A minibinder against a Lachnospiraceae flavodoxin family protein

The surface this binder covered was made of the acidic end of a helix and several neighbouring loops. It offered a scatter of carboxylates, a few basic side chains, two prolines and some exposed backbone available for hydrogen bonding. It belonged to the target, a flavodoxin family protein from Lachnospiraceae.

Target sequence: MSKILLFLGSPRKNGISHALAEQVVAGAKSAGAEIVTYNLNDEAIKGCQGCNYCRAHDGCATKDGLAPFYEHIDEVKGIVATFPIYFNSVSAQSKKLIDRSYPLLDENFSPRHPGMKLVTVFSHLAADETYYESVRAATNQTFLDAGCELVDSILGCGIETADQIPAELLERAFHAGVNLAK

The starting design was a 91-residue minibinder that met this surface with its first two helices: GPLLALFNGDEQQELQEAVAYQIYKARLRLEKYSDSHERNGKEPLTPENIEAWREQQIRMVQGRARGDYEDEDMQEYAKDRFEELLDELLQ

The predicted pose of the binder on its target:
């Protein structure tokens, strides 16, 4: 049974990135995955404290809402993470995950937990899909450096409400979820 | 081994269970790493990649043991026993 983690970087439950992530999750569940969800807007999840503990130790010294993530990461087959882009960068909530991924790298910046599959989900209001290409690339690179394998990077742009998401994009998100759980 | 004889029965049980958990996690990491190599059309793990990965696993257990135990003999037992079990896993 494949364990897939969902990291929600949006403060909104009815937003575009959330709706796309639900399709990824549906695809993963159709392939038999178990889903464990982390809401990055949760006050129990802090940002990186800059302590450098993880430079010498596996895991994070900040024992908060992400503690089970580090403790059980070796049971994880794949990750889905959402990254709404608000003001020239990913949301503050999503940035917590980016910064809190530092423990996945050892003191030589080699992955401690290589081989997890990854789906990233971005959203932004600008209709031009290339508008934040560099932000999306840098965000994806964080997890590639941590040893993840990118299955798909999905972008919902220029969409105001979830019911306006093109069917083709929803189908792509579902297939990404199936591939994530394989 | 000789270090295990320095500990009482409760300590021996705790150390053996902790090491068994660490080797369980290492098996999961190895499976994912190997699967990723296969999916990307890479050869199975090479002797060199296995050695670097093996050394990393041992350092990870050393770090955890330093956090879990003040007793240096317990730290050394955890590392040495894990290394023995890891070598069996890699056969």
């Amino acid at each position: 049974m494949s364990k897939i983690l969902l990291f929600l970087g949006s403060p909104r439950k009815n937003g575009i990135s959330h709706a796309l992530a639900e399709q990824v999750v549906a695809g993963a569940k159709s392939a038999g995955a178990e889903i464990v969800t982390y809401n990055l807007n949760d006050e129990a999840i802090k940002g990186c404290q800059g302590c450098n503990y993880c430079r010498a130790h596996d895991g994070c010294a900040t024992k908060d809402g992400l503690a089970p993530f580090y403790e059980h990461i070796d049971e994880v087959k794949g990750i889905v993470a959402t990254f709404p882009i608000y003001f020239n960068s990913v949301s503050a909530q999503s940035k917590k995950l980016i910064d809190r991924s530092y423990p996945l790298l050892d003191e030589n910046f080699s992955p401690r937990h290589p081989g997890m599959k990854l789906v990233t989900v971005f959203s932004h209001l600008a209709a031009d899909e290339t508008y934040y290409e560099s932000v999306r690339a840098a965000t994806n690179q964080t997890f590639l450096d941590a040893g993840c394998e990118l299955v798909d990077s999905i972008l919902g742009c220029g969409i105001e409400t979830a019911d306006q998401i093109p069917a083709e994009l929803l189908e792509r998100a579902f297939h990404a979820g199936v591939n994530l759980a394989k | 081994g000789p270090l295990l004889a320095l500990f009482n029965g409760d300590e021996q049980q705790e150390l053996q269970e902790a090491v068994a958990y660490q080797i369980y996690k290492a098996r999961l990491r190895l499976e994912k790493y190997s699967d990723s190599h296969e999916r990307n059309g890479k050869e199975p793990l090479t002797p060199e990649n296995i050695e670097a990965w093996r050394e990393q696993q041992i350092r990870m257990v050393q770090g955890r043991a330093r956090g879990d135990y003040e007793d240096e003999d317990m730290q050394e037992y955890a590392k040495d026993r894990f290394e023995e079990l890891l070598d069996e896993l890699l056969q």

Every structure here was computed rather than measured, and each gain or loss was inferred from how a model judged the predicted interface. Each step applied a set of edits to the running best, beginning with the starting design. Edited residues always belong to the binder.

Step 1 changed Tyr33 to Asn in the first helix and Arg59 to Glu in the second, for a large predicted loss. Tyr33 had rested against the target's Pro114, while Arg59 had formed salt bridges with its Asp106 and Glu107. The variant could not be placed reliably on the target. An acid facing two acids probably caused repulsion, though losing the aromatic ring may also have mattered. The starting design stayed the running best.

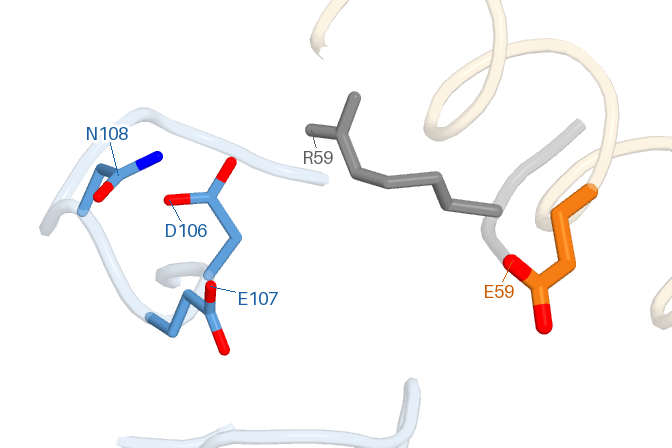
Arg59 to Glu near the target's Asp106, Glu107 and Asn108, with the old side chain gray, the new one orange and target residues blue. Dashes in these pictures mark polar contacts in a single prediction; the description keeps to bonds found in a majority of the models.

In step 2, Tyr21 to Leu and Gln56 to Phe brought a large predicted loss. Tyr21, in the first helix, had hydrogen bonded to the target's Glu71. Gln56, in the second, had bonded to the target's Asp106 and the backbone of Pro111. Neither new side chain can form hydrogen bonds, which may explain why no dependable binding arrangement emerged.

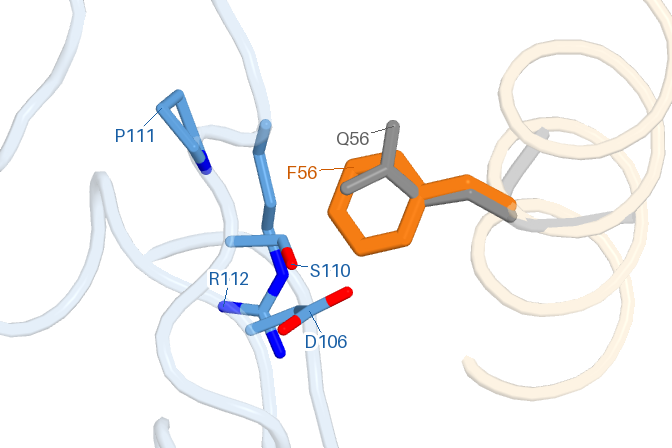
Gln56 to Phe, laid onto the earlier design's pose, beside the target's Asp106, Ser110, Pro111 and Arg112.

Step 3 combined Tyr24 to Trp, Arg39 to Ala, Arg59 to Tyr and Arg64 to Tyr, and the predicted loss was again large. Tyr24 had only grazed the target's Glu75, but each arginine had paired with target acids: Arg39 with Glu149, Arg59 with Asp106 and Glu107, and Arg64 with Glu71. Stripping away three positive charges at once plausibly accounted for the binder's uncertain placement.

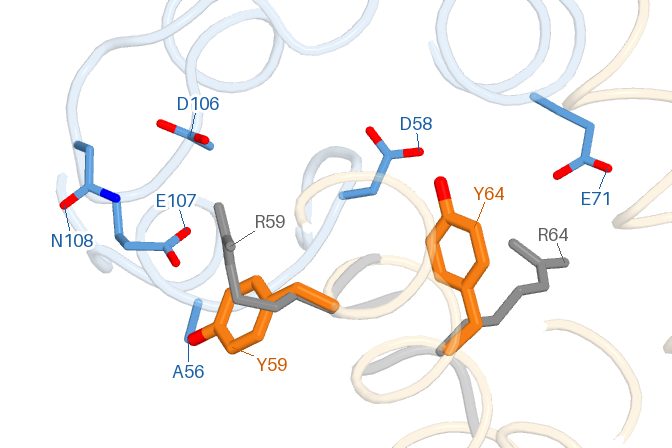
Arg59 to Tyr and Arg64 to Tyr, overlaid on the earlier pose, with the target's Asp58, Glu71, Asp106 and Glu107.

Step 4 made two edits in the first helix, Lys32 to Arg and Asn40 to Gln, and gave a predicted gain. Lys32 had hydrogen bonded to the target backbone at Ile73, Asp74 and Val76. Arg32 kept the bonds to Ile73 and Val76, reached the backbone of His113 and Pro114, formed a salt bridge with Asp74 and added packing against Met116. Its broad guanidinium group donates hydrogen bonds in several directions, which seemed to suit the gap between the target's helix end and the adjacent loop.

The longer Gln40 lay against the target's Glu149, which Asn40 had hardly reached. Elsewhere, the binder's Ser36 picked up contacts with Gly115 and Glu149, while its Lys25 and Leu28 eased away from Asp74 and Glu75, respectively. The two edits could not be credited separately, and both entered the running best.

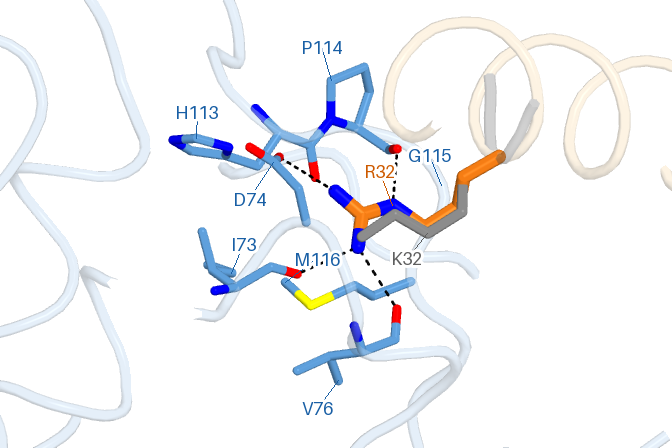
Lys32 to Arg among the target's Ile73, Asp74, Val76 and His113 through Met116.

Step 5 tried Lys25 to Met and Gln56 to Met. A large predicted loss followed, with no trustworthy pose. Lys25 had only brushed the target's Glu71 and Asp74, though its charge may have helped from a distance. Methionine is about as long as glutamine but lacks the amide that had bonded to the target's Asp106 and Pro111, so similar size may not have been enough.

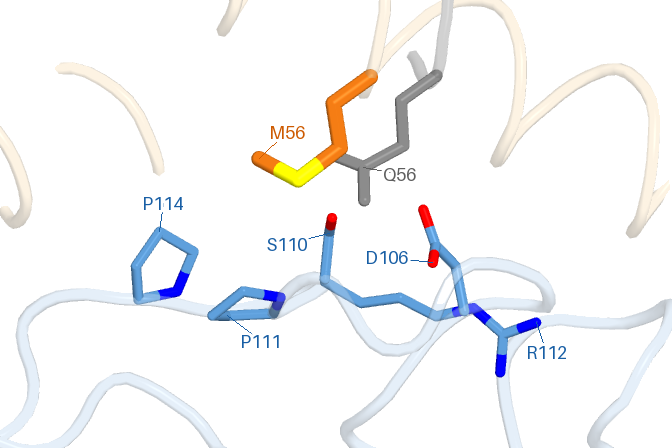
Gln56 to Met beside the target's Asp106, Ser110, Pro111 and Arg112.

Arg32 to Leu and Gln56 to Arg, in step 6, also produced a large predicted loss. Leucine could supply neither Arg32's hydrogen bonds to the target backbone nor its salt bridge with Asp74. At position 56, a longer, charged group replaced the amide facing the target's Asp106. The binder's position became too uncertain for new contacts to be read.

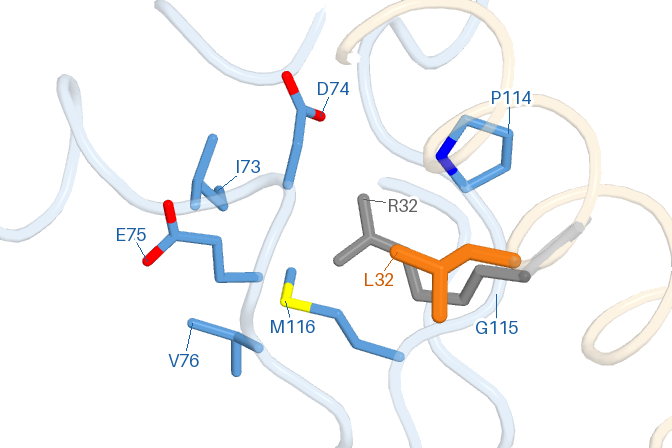
Arg32 to Leu, placed on the earlier pose, near the target's Ile73, Asp74, Val76 and Pro114.

Step 7 paired Gln40 to Asn with Gln56 to Arg and came out as a predicted loss. Asn40 traded packing for a hydrogen bond with the target's Glu149. Arg56 merely skimmed the target's Asp106, Ser110 and Pro111, losing glutamine's hydrogen bonds without forming a salt bridge. An opposite charge nearby apparently did not make up for poorer geometry. The milder result hinted that Leu32 had contributed to the loss in step 6, although no edit was isolated. The step 4 design remained the running best.

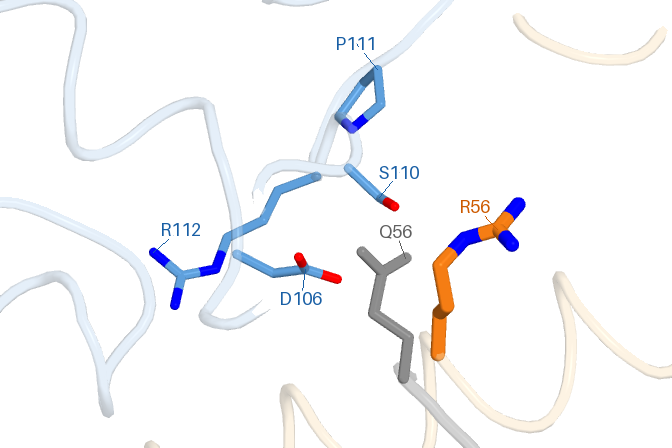
Gln56 to Arg with the target's Asp106, Ser110, Pro111 and Arg112.

In step 8, Lys25 to Glu and Arg32 to Lys led to a large predicted loss, and the binder had no settled placement. Lysine at position 32 had supported an interface in the starting design, so giving up arginine's extra contacts seemed an incomplete explanation. Glu25 probably added to the damage by bringing negative charge near the target's Glu71 and Asp74.

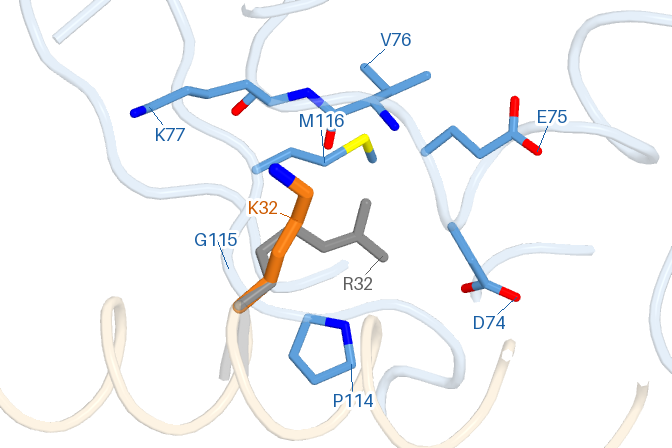
Arg32 to Lys, superimposed on the earlier pose, near the target's Asp74, Val76, Pro114 and Gly115.

Step 9 changed Arg32 to Gln and Arg39 to Lys, and the predicted loss was large. Glutamine is shorter than arginine and neutral, so it could not keep the salt bridge with the target's Asp74. Arg39 had paired with the target's Glu149 while lying against its like-charged Lys117, a balance that lysine may not have reproduced. No reliable pose was available to check either idea.

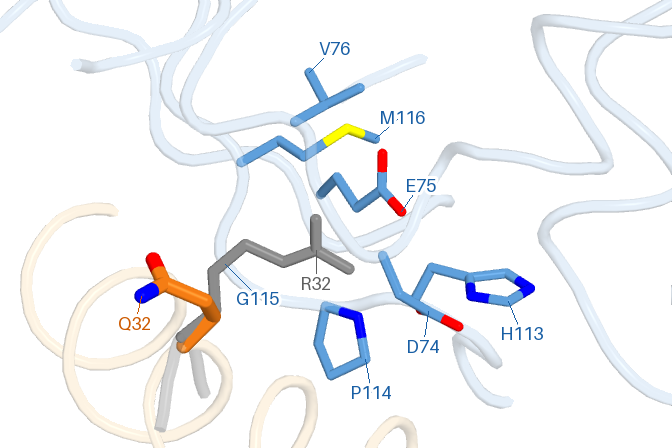
Arg32 to Gln, laid onto the earlier pose, with the target's Asp74, Val76, His113 and Pro114.

Step 10 introduced Ala5 to Ser, Leu6 to Gln, Gly41 to Ser and Tyr69 to Phe, for a predicted gain. Position 41 sat in the first helix and the others in loops. None made a consistent contact with the target before or after, so the contacts did not explain the result. Replacing a flexible glycine can steady a helix, but that was only a possibility here. All four edits were carried forward.

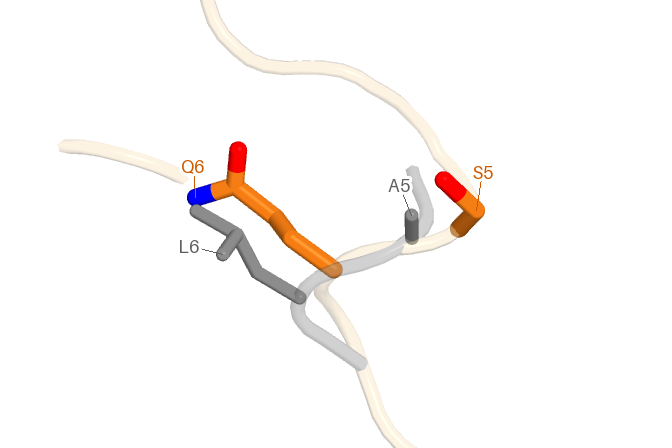
Ala5 to Ser and Leu6 to Gln, with no target residue close enough to be drawn.

Step 11 took Tyr21 to Arg, Arg32 to Lys, Gln40 to Asn and Glu76 to Gln. The outcome was a large predicted loss, with the binder's placement in doubt. These edits undid step 4 and replaced the tyrosine that had bonded to the target's Glu71. Arginine could in principle pair with that acid, but differs in shape and reach. The binder's Glu76, in the third helix, had made no lasting contact.

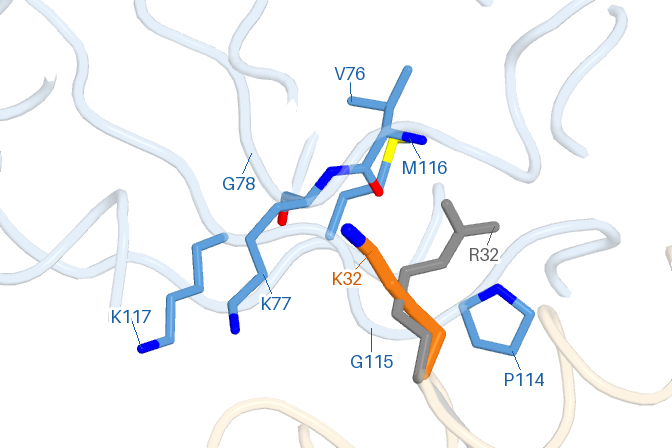
Arg32 to Lys, overlaid on the earlier pose, near the target's Val76, Pro114, Gly115 and Met116.

Tyr21 to Trp, Lys25 to Pro, Gln56 to Arg and Met60 to Ser made up step 12, a large predicted loss with no credible pose. Lys25 had lain against the target's Asp74, and proline there may have distorted the first helix. Serine was probably too small to replace Met60's packing against the target's Asp58 and Arg112. The hydrogen-bonding hydroxyl of Tyr21 and amide of Gln56 were gone as well.

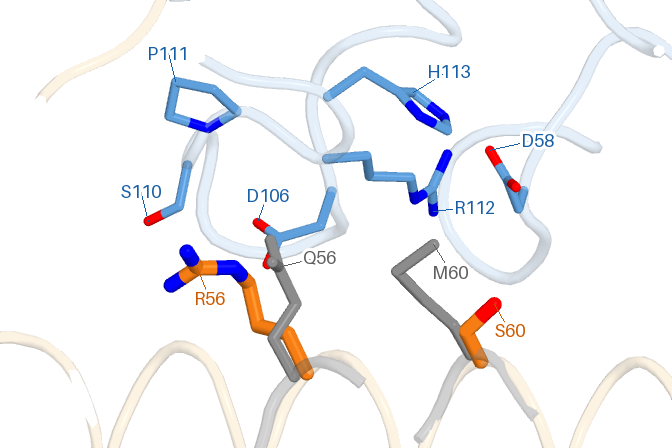
Gln56 to Arg and Met60 to Ser, set on the earlier pose, with the target's Asp58, Asp106, Pro111 and Arg112.

In step 13, Leu28 to Tyr and Arg29 to Asp resulted in a large predicted loss. Both original residues had pressed against the target's Asp74 from the first helix, and Arg29 had formed a salt bridge with it. Aspartate likely turned that attraction into repulsion, and tyrosine may have crowded the site. The complex could no longer be modelled with confidence.

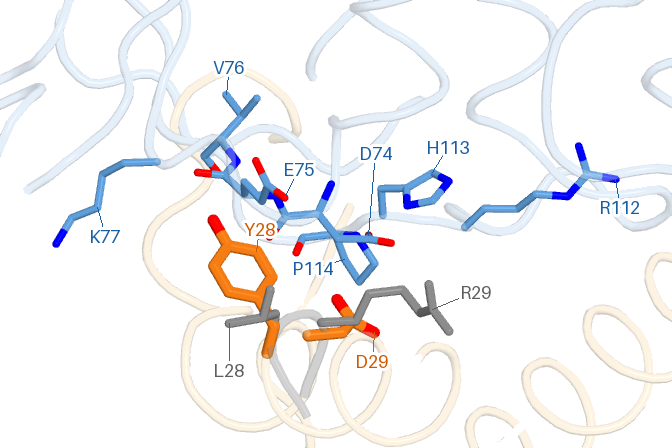
Arg29 to Asp and Leu28 to Tyr, laid onto the earlier pose, near the target's Asp74, Glu75, Arg112 and Pro114.

Step 14 changed Arg32 to Ile and Met60 to Phe, at a large predicted loss. Isoleucine had no side-chain donors for the target backbone at Ile73, Val76 and Pro114, and no charge for Asp74. A rigid ring may also have fitted less easily than flexible methionine against the target's Asp58 and Arg112. Once again, the binder's position was unresolved.

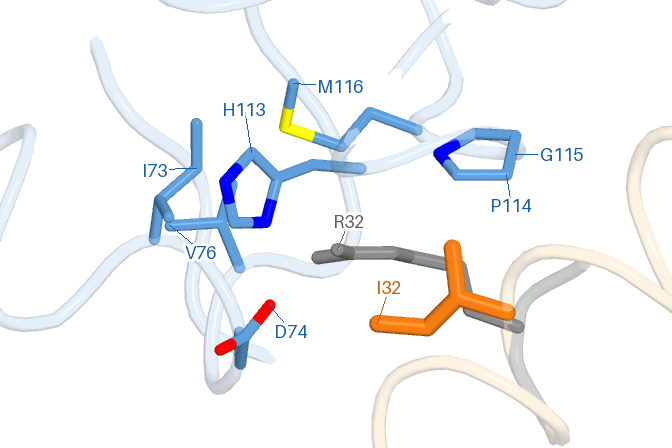
Arg32 to Ile, superimposed on the earlier pose, among the target's Ile73, Asp74, Val76 and Pro114.

With Asp35 to Glu and Gln57 to Asn, step 15 yielded a predicted gain. Position 35, in the first helix, had no persistent target contact in either form. In the second helix, Gln57 had lightly touched the target's Arg112, while Asn57 held no regular contact. Glutamate generally suits helices better than aspartate does, but the contacts offered no explanation. Both edits joined the running best.

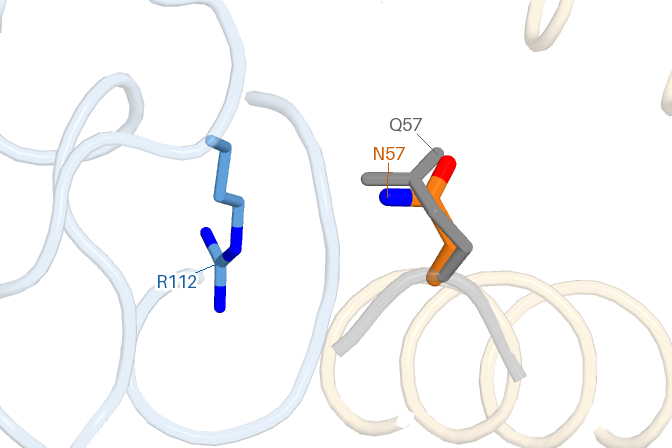
Gln57 to Asn beside the target's Arg112.

Step 16 edited Lys25 to Gln, Arg32 to Leu, Ser36 to Pro and Arg39 to His, and returned a large predicted loss. Lys25 and Arg32 had both met the target's Asp74, while Ser36 and Arg39 had both engaged its Glu149. Removing so much positive charge from the first helix while inserting a proline probably explained the lack of a convincing pose. These edits were dropped.

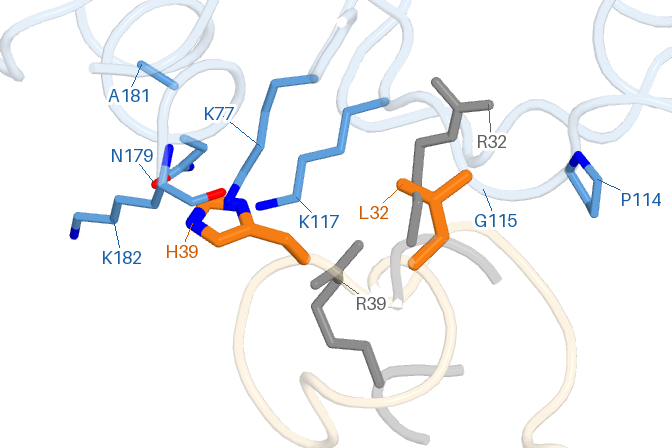
Arg32 to Leu and Arg39 to His, overlaid on the earlier pose, near the target's Lys77, Pro114, Gly115 and Lys117.

The best design overall came from step 15 and carried the edits of steps 4, 10 and 15. It showed a large predicted gain over the start, and its interface was modelled with confidence.

Final sequence: GPLLSQFNGDEQQELQEAVAYQIYKARLRLERYSESHERQSKEPLTPENIEAWREQNIRMVQGRARGDFEDEDMQEYAKDRFEELLDELLQ

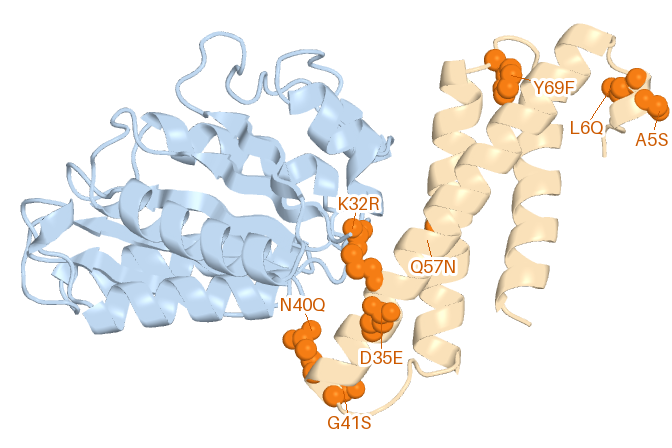
The whole final complex, with the target pale blue, the binder pale orange and side chains that differ from the start shown as orange spheres.

Taken together, the predictions favored a binder that met the target's acids with positive charge and its exposed backbone with hydrogen bond donors. On the first helix, that meant Arg32 spanning the target's helix end and the Pro114 loop, with Lys25, Leu28 and Arg29 gathered around the target's Asp74. Tyr21 offered a hydrogen bond to the target's Glu71, Tyr33 a ring to its Pro114, and Ser36, Arg39 and Gln40 a polar cluster to its Glu149. On the second helix, the favored side chains were the neutral amide of Gln56 for the target's Asp106 and nearby backbone, Arg59 for its Asp106 and Glu107, and flexible Met60 against its Asp58 and Arg112. Arg64's early salt bridge was absent from the final interface.

Because edits always came in groups, the case for any one position remained an inference. The predictions went against variants that put acids at binder positions 25, 29 or 59, hydrophobic side chains at 32, any tested substitute for glutamine at 56, or proline in the first helix. They favored keeping the polar contacts intact, extending their reach with chemically similar side chains, and allowing modest changes away from the interface.